The target is a bacterial plasmid mobilization protein, possibly a single domain of it.

Target sequence: RKERKQISFRVNESEYEKLKQSAETLHMSVPAFVKKKAQGSRLVAPKFDKDKQQSIVKELSSLGNIVNQVAKYYNKRYKEGRNPRIMDLNRNLTQIREILNDIWQQLK

Starting binder sequence: DEDEDEEEEEELLLLLELLREGVRDMMEDADDGLDIVEDYLENGDDDDDDEEIYAEAIELLQRRHDKIAARFEEILDAQQ

The two are predicted to dock like this:
């Protein structure tokens, strides 16, 4: 290993979560992020290319449509004194979760 | 100039962190909704609060989506 010196320190849980979140935003490990920040290096946010922007916009639009349709469905049945059909809710929540996962993978 | 660029980059990084957090929170809320549905399917028990829980979960998902979409637009504007 070309790096022969190790620096170790302890952080509380809140400090660790903040460091982890910042490192994940930059697609770095926590140790690499801390080292780069301590060295005074500039950190640059990832830039979304055009294809990725269009994909995420499309997925956010689809997500909004499904969420609004579910809200309209539930409100209608609630006003009629009827429970929502549980299999419809399951299907819609699964679709919402799948779209969110696709968005998450593009943001990760 | 360099100080101004660093402040803009730090703000963009914060927006990206908030966007990722919002998506993760919405995924957790959707998973919570699916857990409620699974409990209903397994037990067949319709507690007196189930309808209100579904309504609150759906409303929360709407707010999460609106916030996520707004934040993504803000990031795109900042990057051009």
């Amino acid at each position: 290993r070309k790096e022969r010196k190790q620096i170790s320190f302890r952080v509380n849980e809140s400090e660790y979560e903040k460091l982890k979140q910042s490192a994940e935003t930059l697609h770095m490990s926590v140790p690499a992020f801390v080292k780069k920040k301590a060295q005074g290096s500039r950190l640059v946010a990832p830039k979304f290319d055009k294809d990725k922007q269009q994909s995420i916009v499309k997925e956010l639009s689809s997500l909004g449509n499904i969420v609004n349709q579910v809200a309209k469905y539930y409100n209608k049945r609630y006003k009629e004194g009827r429970n929502p059909r549980i299999m419809d809710l399951n299907r819609n929540l699964t679709q919402i979760r799948e779209i969110l996962n696709d968005i998450w993978q593009q943001l990760k | 100039d360099e100080d101004e660029d660093e402040e803009e980059e730090e703000e963009l990084l914060l927006l990206l962190e908030l966007l990722r957090e919002g998506v993760r929170d919405m995924m957790e809320d959707a998973d919570d909704g699916l857990d409620i549905v699974e409990d209903y399917l397994e037990n067949g028990d319709d507690d007196d609060d189930d309808e209100e829980i579904y309504a609150e979960a759906i409303e929360l998902l709407q707010r999460r989506h609106d916030k996520i979409a707004a934040r993504f637009e803000e990031i795109l504007d900042a990057q051009q």

All structures and binding changes described here were computed, not measured.

The first variant combined E2D, L13P, A30H and L76I. Against the starting design, which served as the reference, it was predicted to be a much poorer binder. In the reference, binder Leu13 lay against target Leu26 and Ala45, Ala30 against target Arg97, and Leu76 against target Gln53. The variant could not be placed reliably, perhaps because proline disrupted the first helix.

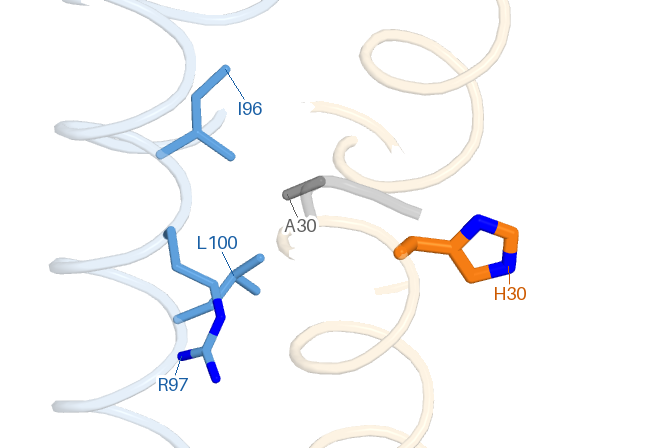
A30H overlaid on the reference pose near target Ile96, Arg97 and Leu100, with the old side chain gray, the new one orange and target residues blue. Throughout, dashed lines are the polar contacts of just the one model drawn; the discussion ignores those that don't recur across predictions.

With E10L and M26Y, binding was expected to fall sharply. Binder Tyr26 kept methionine's contacts with target Leu63 and Leu100 and added Ile96, while binder Leu10 reached target Ile7, Ala38 and Gln39. However, the binder shifted, and its second helix lost hydrogen bonds to target Tyr74 and Asn68. The new contacts apparently did not compensate.

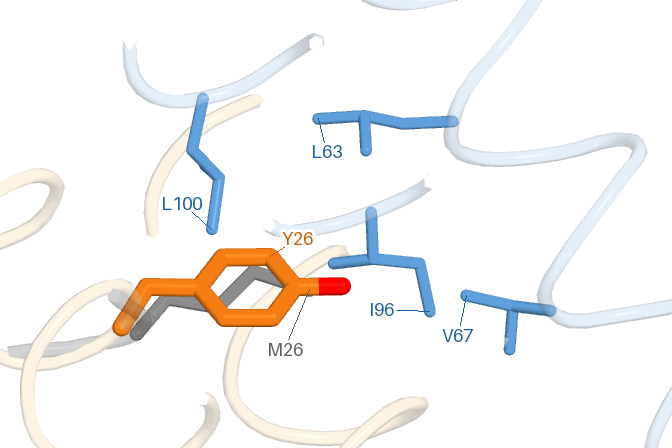
M26Y near target Leu63, Ile96 and Leu100, with the old binder overlaid on the new pose.

L13Y with E21P brought a large predicted loss in affinity. No dependable pose emerged. Tyrosine may have been too bulky for leucine's place by target Leu26 and Ala45, or proline may have distorted the helix at binder position 21, which had only grazed the target.

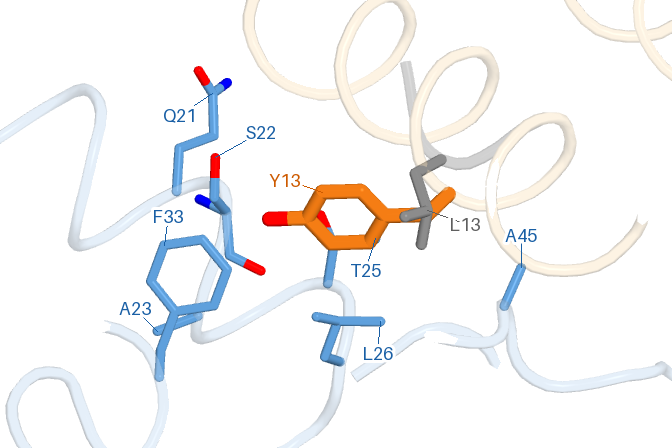
L13Y overlaid on the reference pose near target Thr25, Leu26 and Ala45.

R24E with M27K was a probable severe impairment. Binder Arg24 and Met27 had both rested on target Trp104. Glu24 scarcely reached it, and Lys27 left both Trp104 and Arg97, although it kept Leu100 and hydrogen-bonded to Asn101. That polar bond seemed a poor exchange for covering an aromatic ring.

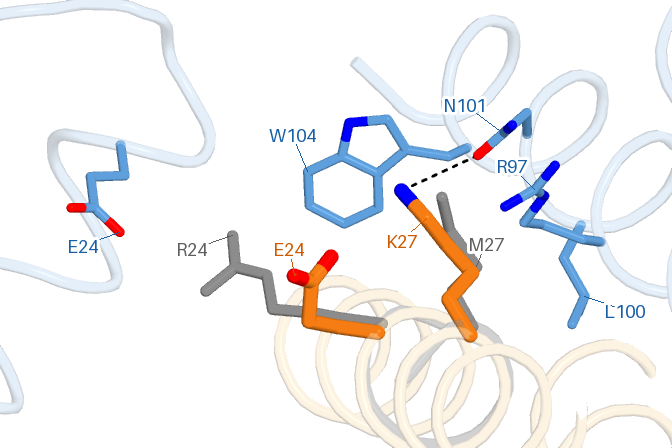
R24E and M27K near target Arg97, Leu100, Asn101 and Trp104.

The variant carrying L12F, L13M, D31S and Y40F showed much poorer modelled binding. Both binder leucines had touched target Ala45, Tyr40 had met target Ile86, and Asp31 had formed a salt bridge with target Arg97. Serine could not supply that charge, but without a credible pose the cause remained open.

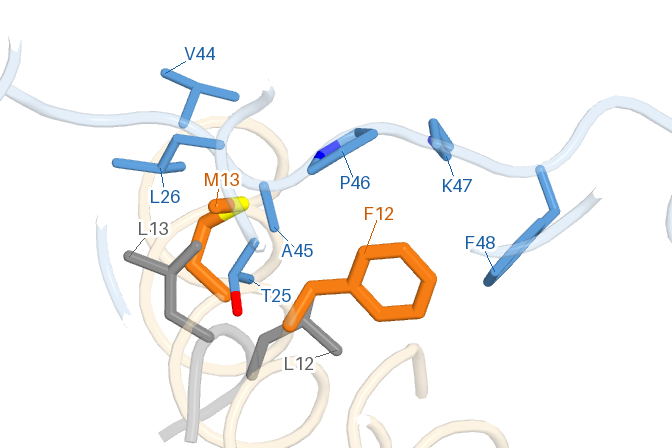
L12F and L13M overlaid on the reference pose near target Leu26, Ala45 and Phe48.

Together, E9L, E51D, A55E and H65N were predicted to leave a far weaker binder. Binder His65 had hydrogen-bonded to the target backbone at Leu60 and Gly64, Glu51 and Ala55 had met target Tyr74, and Glu9 had touched target Val44. The shorter asparagine might not have reached that backbone, though the complex was too uncertain to tell.

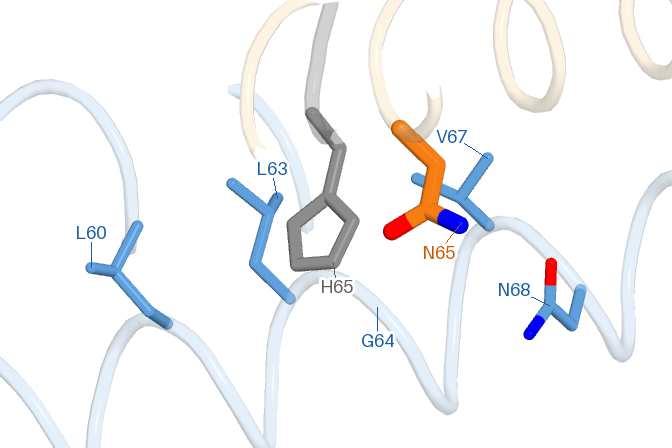
H65N overlaid on the reference pose near target Leu60, Leu63 and Gly64.

After R20E, E21A, A55G and I58M, binding was expected to drop steeply. Binder Glu20 still lay against target Trp104 and Leu107 but lacked arginine's hydrogen bonds, including one to the Leu107 backbone. On the second helix, Gly55 nearly lost target Tyr74, and Met58 kept only Val70 of isoleucine's partners Val70, Ala71 and Tyr74. Either site could have contributed.

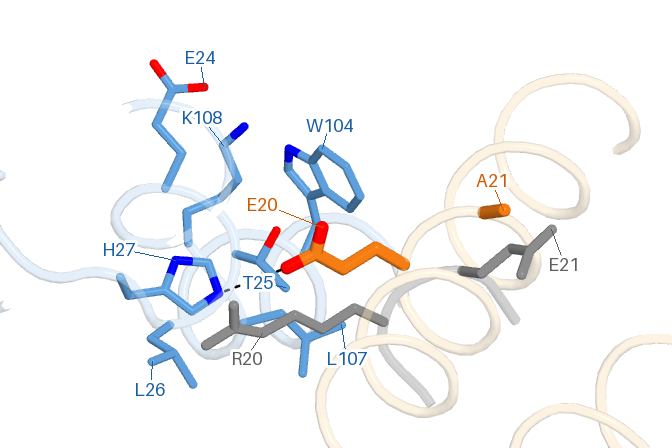
R20E and E21A near target Glu24, Trp104 and Leu107.

Pairing E2H with I58M gave a large computed loss in affinity. Binder position 2 had no lasting target contact before or after. Met58 touched target Val67 and Val70 but again missed Ala71 and Tyr74, and a new salt bridge from binder Glu10 to target Lys37 did not make up the difference. Compact, branched isoleucine probably fitted this patch better than flexible methionine.

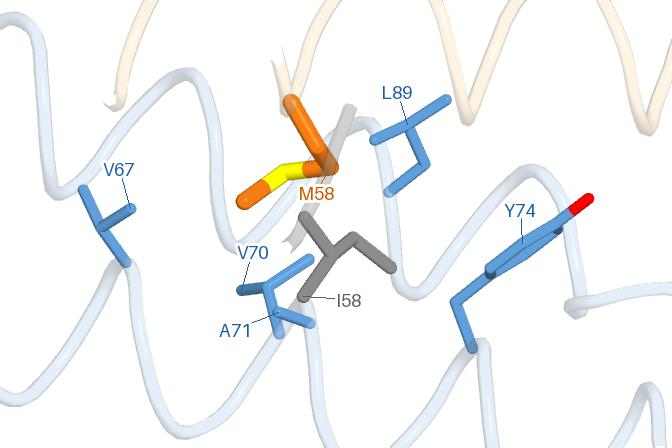
I58M near target Val67, Val70, Ala71 and Tyr74.

The combination of E6F, G33Y, E52F and F72N was a probable impairment. Binder Phe72 had nestled among target Phe48, Ile56, Val57 and Leu60, whereas small, polar Asn72 reached only Leu60. Binder Tyr33 settled against target Leu93, neither new phenylalanine held a contact, and the pose moved. Vacating the hydrophobic cluster was a plausible cause.

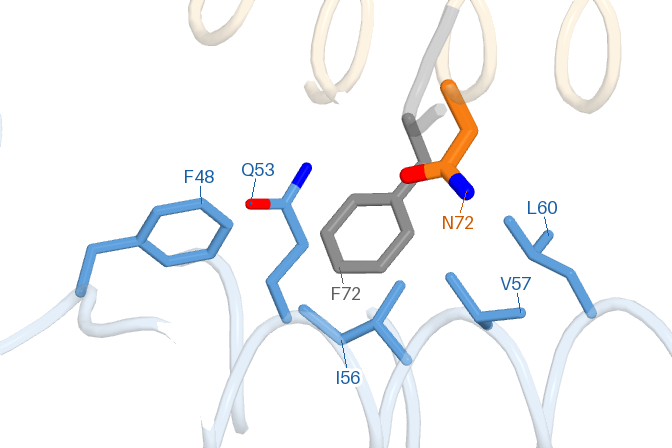
F72N near target Phe48, Ile56, Val57 and Leu60.

The variant with F72G and L76V showed far poorer predicted binding. It had no trustworthy pose. Glycine removed the binder's ring from the same cluster, and valine shortened the side chain facing target Gln53. Both also favor helices less than the residues they replaced, so packing and folding may each have suffered.

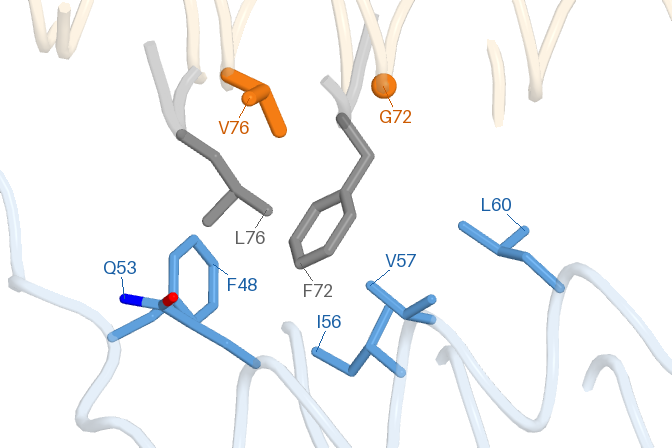
F72G and L76V overlaid on the reference pose near target Phe48, Gln53 and Leu60.

E9K, L12F, R20K and L76F were predicted to make a much poorer binder. The model could not settle on a placement. The changes reversed a charge beside target Val44, added bulk beside target Ala45 and Gln53, and removed the binder's hydrogen-bonding guanidinium group near target Leu107. Their effects could not be separated.

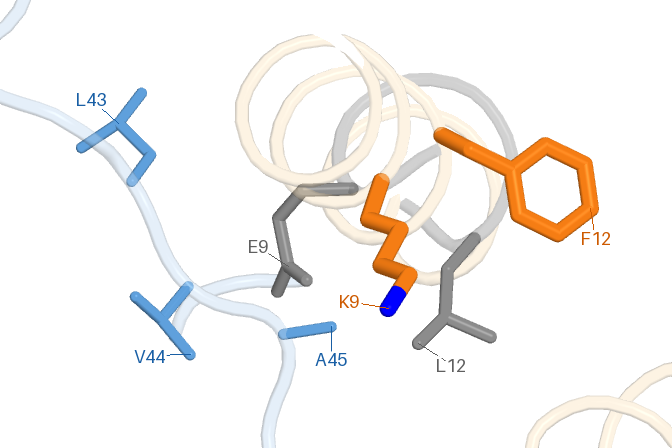
E9K and L12F overlaid on the reference pose near target Leu43, Val44 and Ala45.

With R20I, R24K, L41F and L76M, binding was expected to decrease greatly. Both binder arginines had lain against target Trp104, Leu41 against target Ile86 and Met87, and Leu76 against target Gln53. Isoleucine could not reproduce the hydrogen bonds of Arg20, but the pose was too doubtful to confirm that explanation.

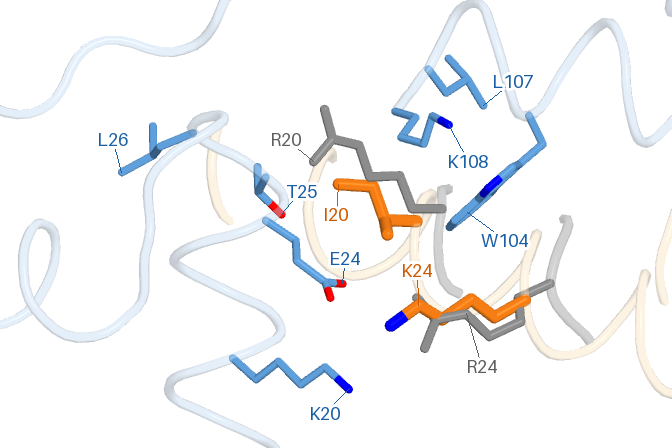
R20I and R24K overlaid on the reference pose near target Thr25, Trp104 and Leu107.

L13I with Y40I produced a predicted loss in affinity. Binder Ile13 no longer held target Leu26 or Ala45, suggesting that shape mattered as well as hydrophobicity. Binder Ile40 still touched target Ile86, but nearby Leu34 and Leu41 lost target Asn90 and Met87, respectively.

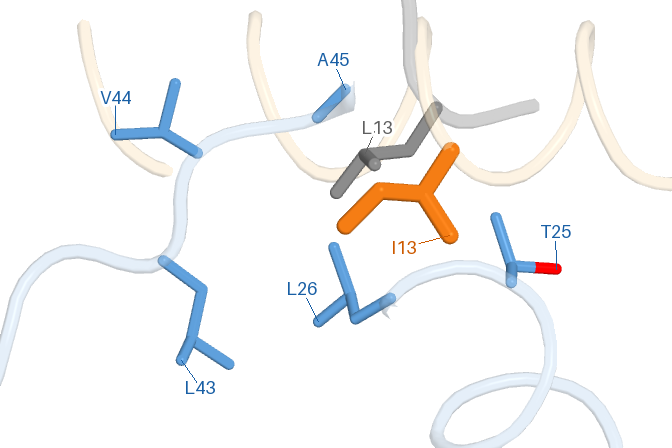
L13I near target Thr25, Leu26 and Ala45.

The set D3S, E7I, L14E and E51H was a probable improvement. Binder positions 3, 7 and 14 made no persistent target contact in either design. His51 gave up glutamate's backbone hydrogen bond to target Tyr74 and its contact with Asn83, and lay against Tyr74 and Tyr78, plausible partners for an aromatic ring. Binder Arg20 also gained a salt bridge to target Glu24 and a hydrogen bond to Thr25. No change was tested alone, and all four were carried forward as the new reference.

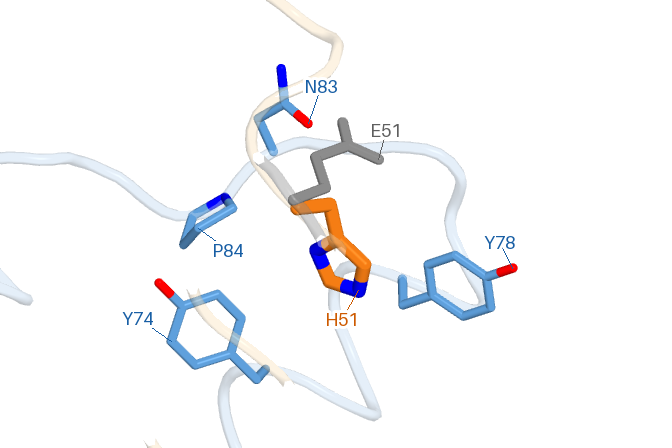
E51H near target Tyr74, Tyr78 and Asn83.

Against this reference, the variant with E9L, A30Q, D48T and Q79E showed much poorer computed binding. Binder Glu9 and Gln79 had hydrogen-bonded to the target backbone at Ala45 and Pro46, and small Ala30 had sat against target Arg97. Lost bonds or crowding might have been responsible, but no reliable complex was obtained.

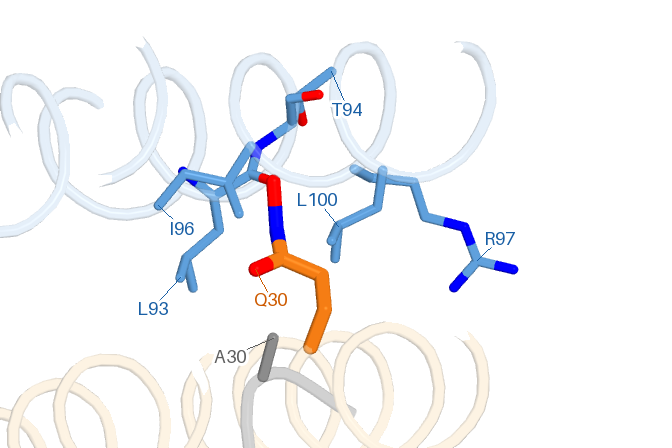
A30Q near target Leu93, Arg97 and Leu100.

L41M with D50I was predicted to yield a better binder than the reference. Binder Met41 preserved leucine's contacts with target Ile86 and Met87. Asp50 had made no stable contact, whereas Ile50 lay against target Pro84, Arg85 and Ile86, and binder Asp47 gained a hydrogen bond to target Asn83. Covering this loop with a nonpolar side chain may have outweighed the contacts lost around target Val44 and Ala45, although neither change was isolated. Both were kept.

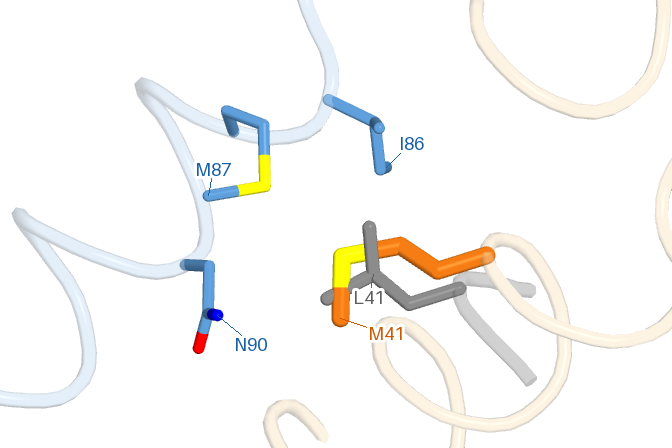
L41M near target Ile86, Met87 and Asn90.

This last variant was the best overall, with a confidently predicted interface. It differed from the start by D3S, E7I, L14E, L41M, D50I and E51H.

Final binder sequence: DESEDEIEEEELLELLELLREGVRDMMEDADDGLDIVEDYMENGDDDDDIHEIYAEAIELLQRRHDKIAARFEEILDAQQ

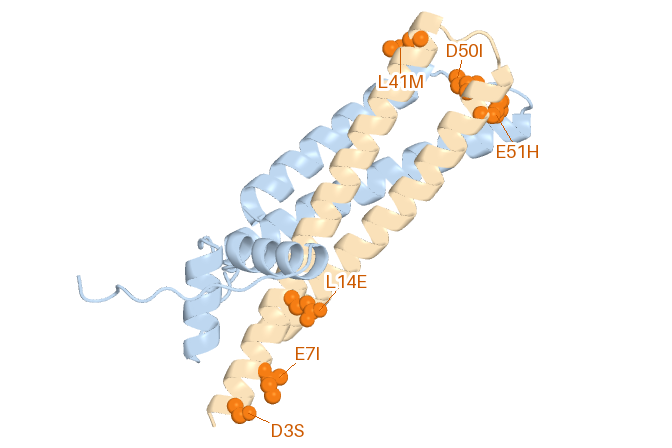
The final complex, with the target pale blue, the binder pale orange and side chains that differ from the start as orange spheres.

The predictions favored well-fitted nonpolar side chains along both binder helices, although every variant combined changes, so individual preferences remain inferences. On the first helix, these were Leu13 against target Leu26, Met26 against target Leu63 and Leu100, and Met27 against target Leu100 and Trp104. On the second, they were Ile58 against target Val70, Ala71 and Tyr74, and Phe72 in the cluster around target Phe48. Near target residues 74 to 87, the favored design offered nonpolar Met41 and Ile50 and aromatic His51.

The favored polar residues had specific partners: binder Arg20 and His65 bonded to the target backbone, Asp31 paired with target Arg97, and Arg24 lay on target Trp104. The predictions argued against proline or glycine in the helices, small or polar residues at binder position 72, methionine at 58, and charge reversal beside target Trp104. They also gave little support to extra bulk at binder positions 12, 13, 26 and 30.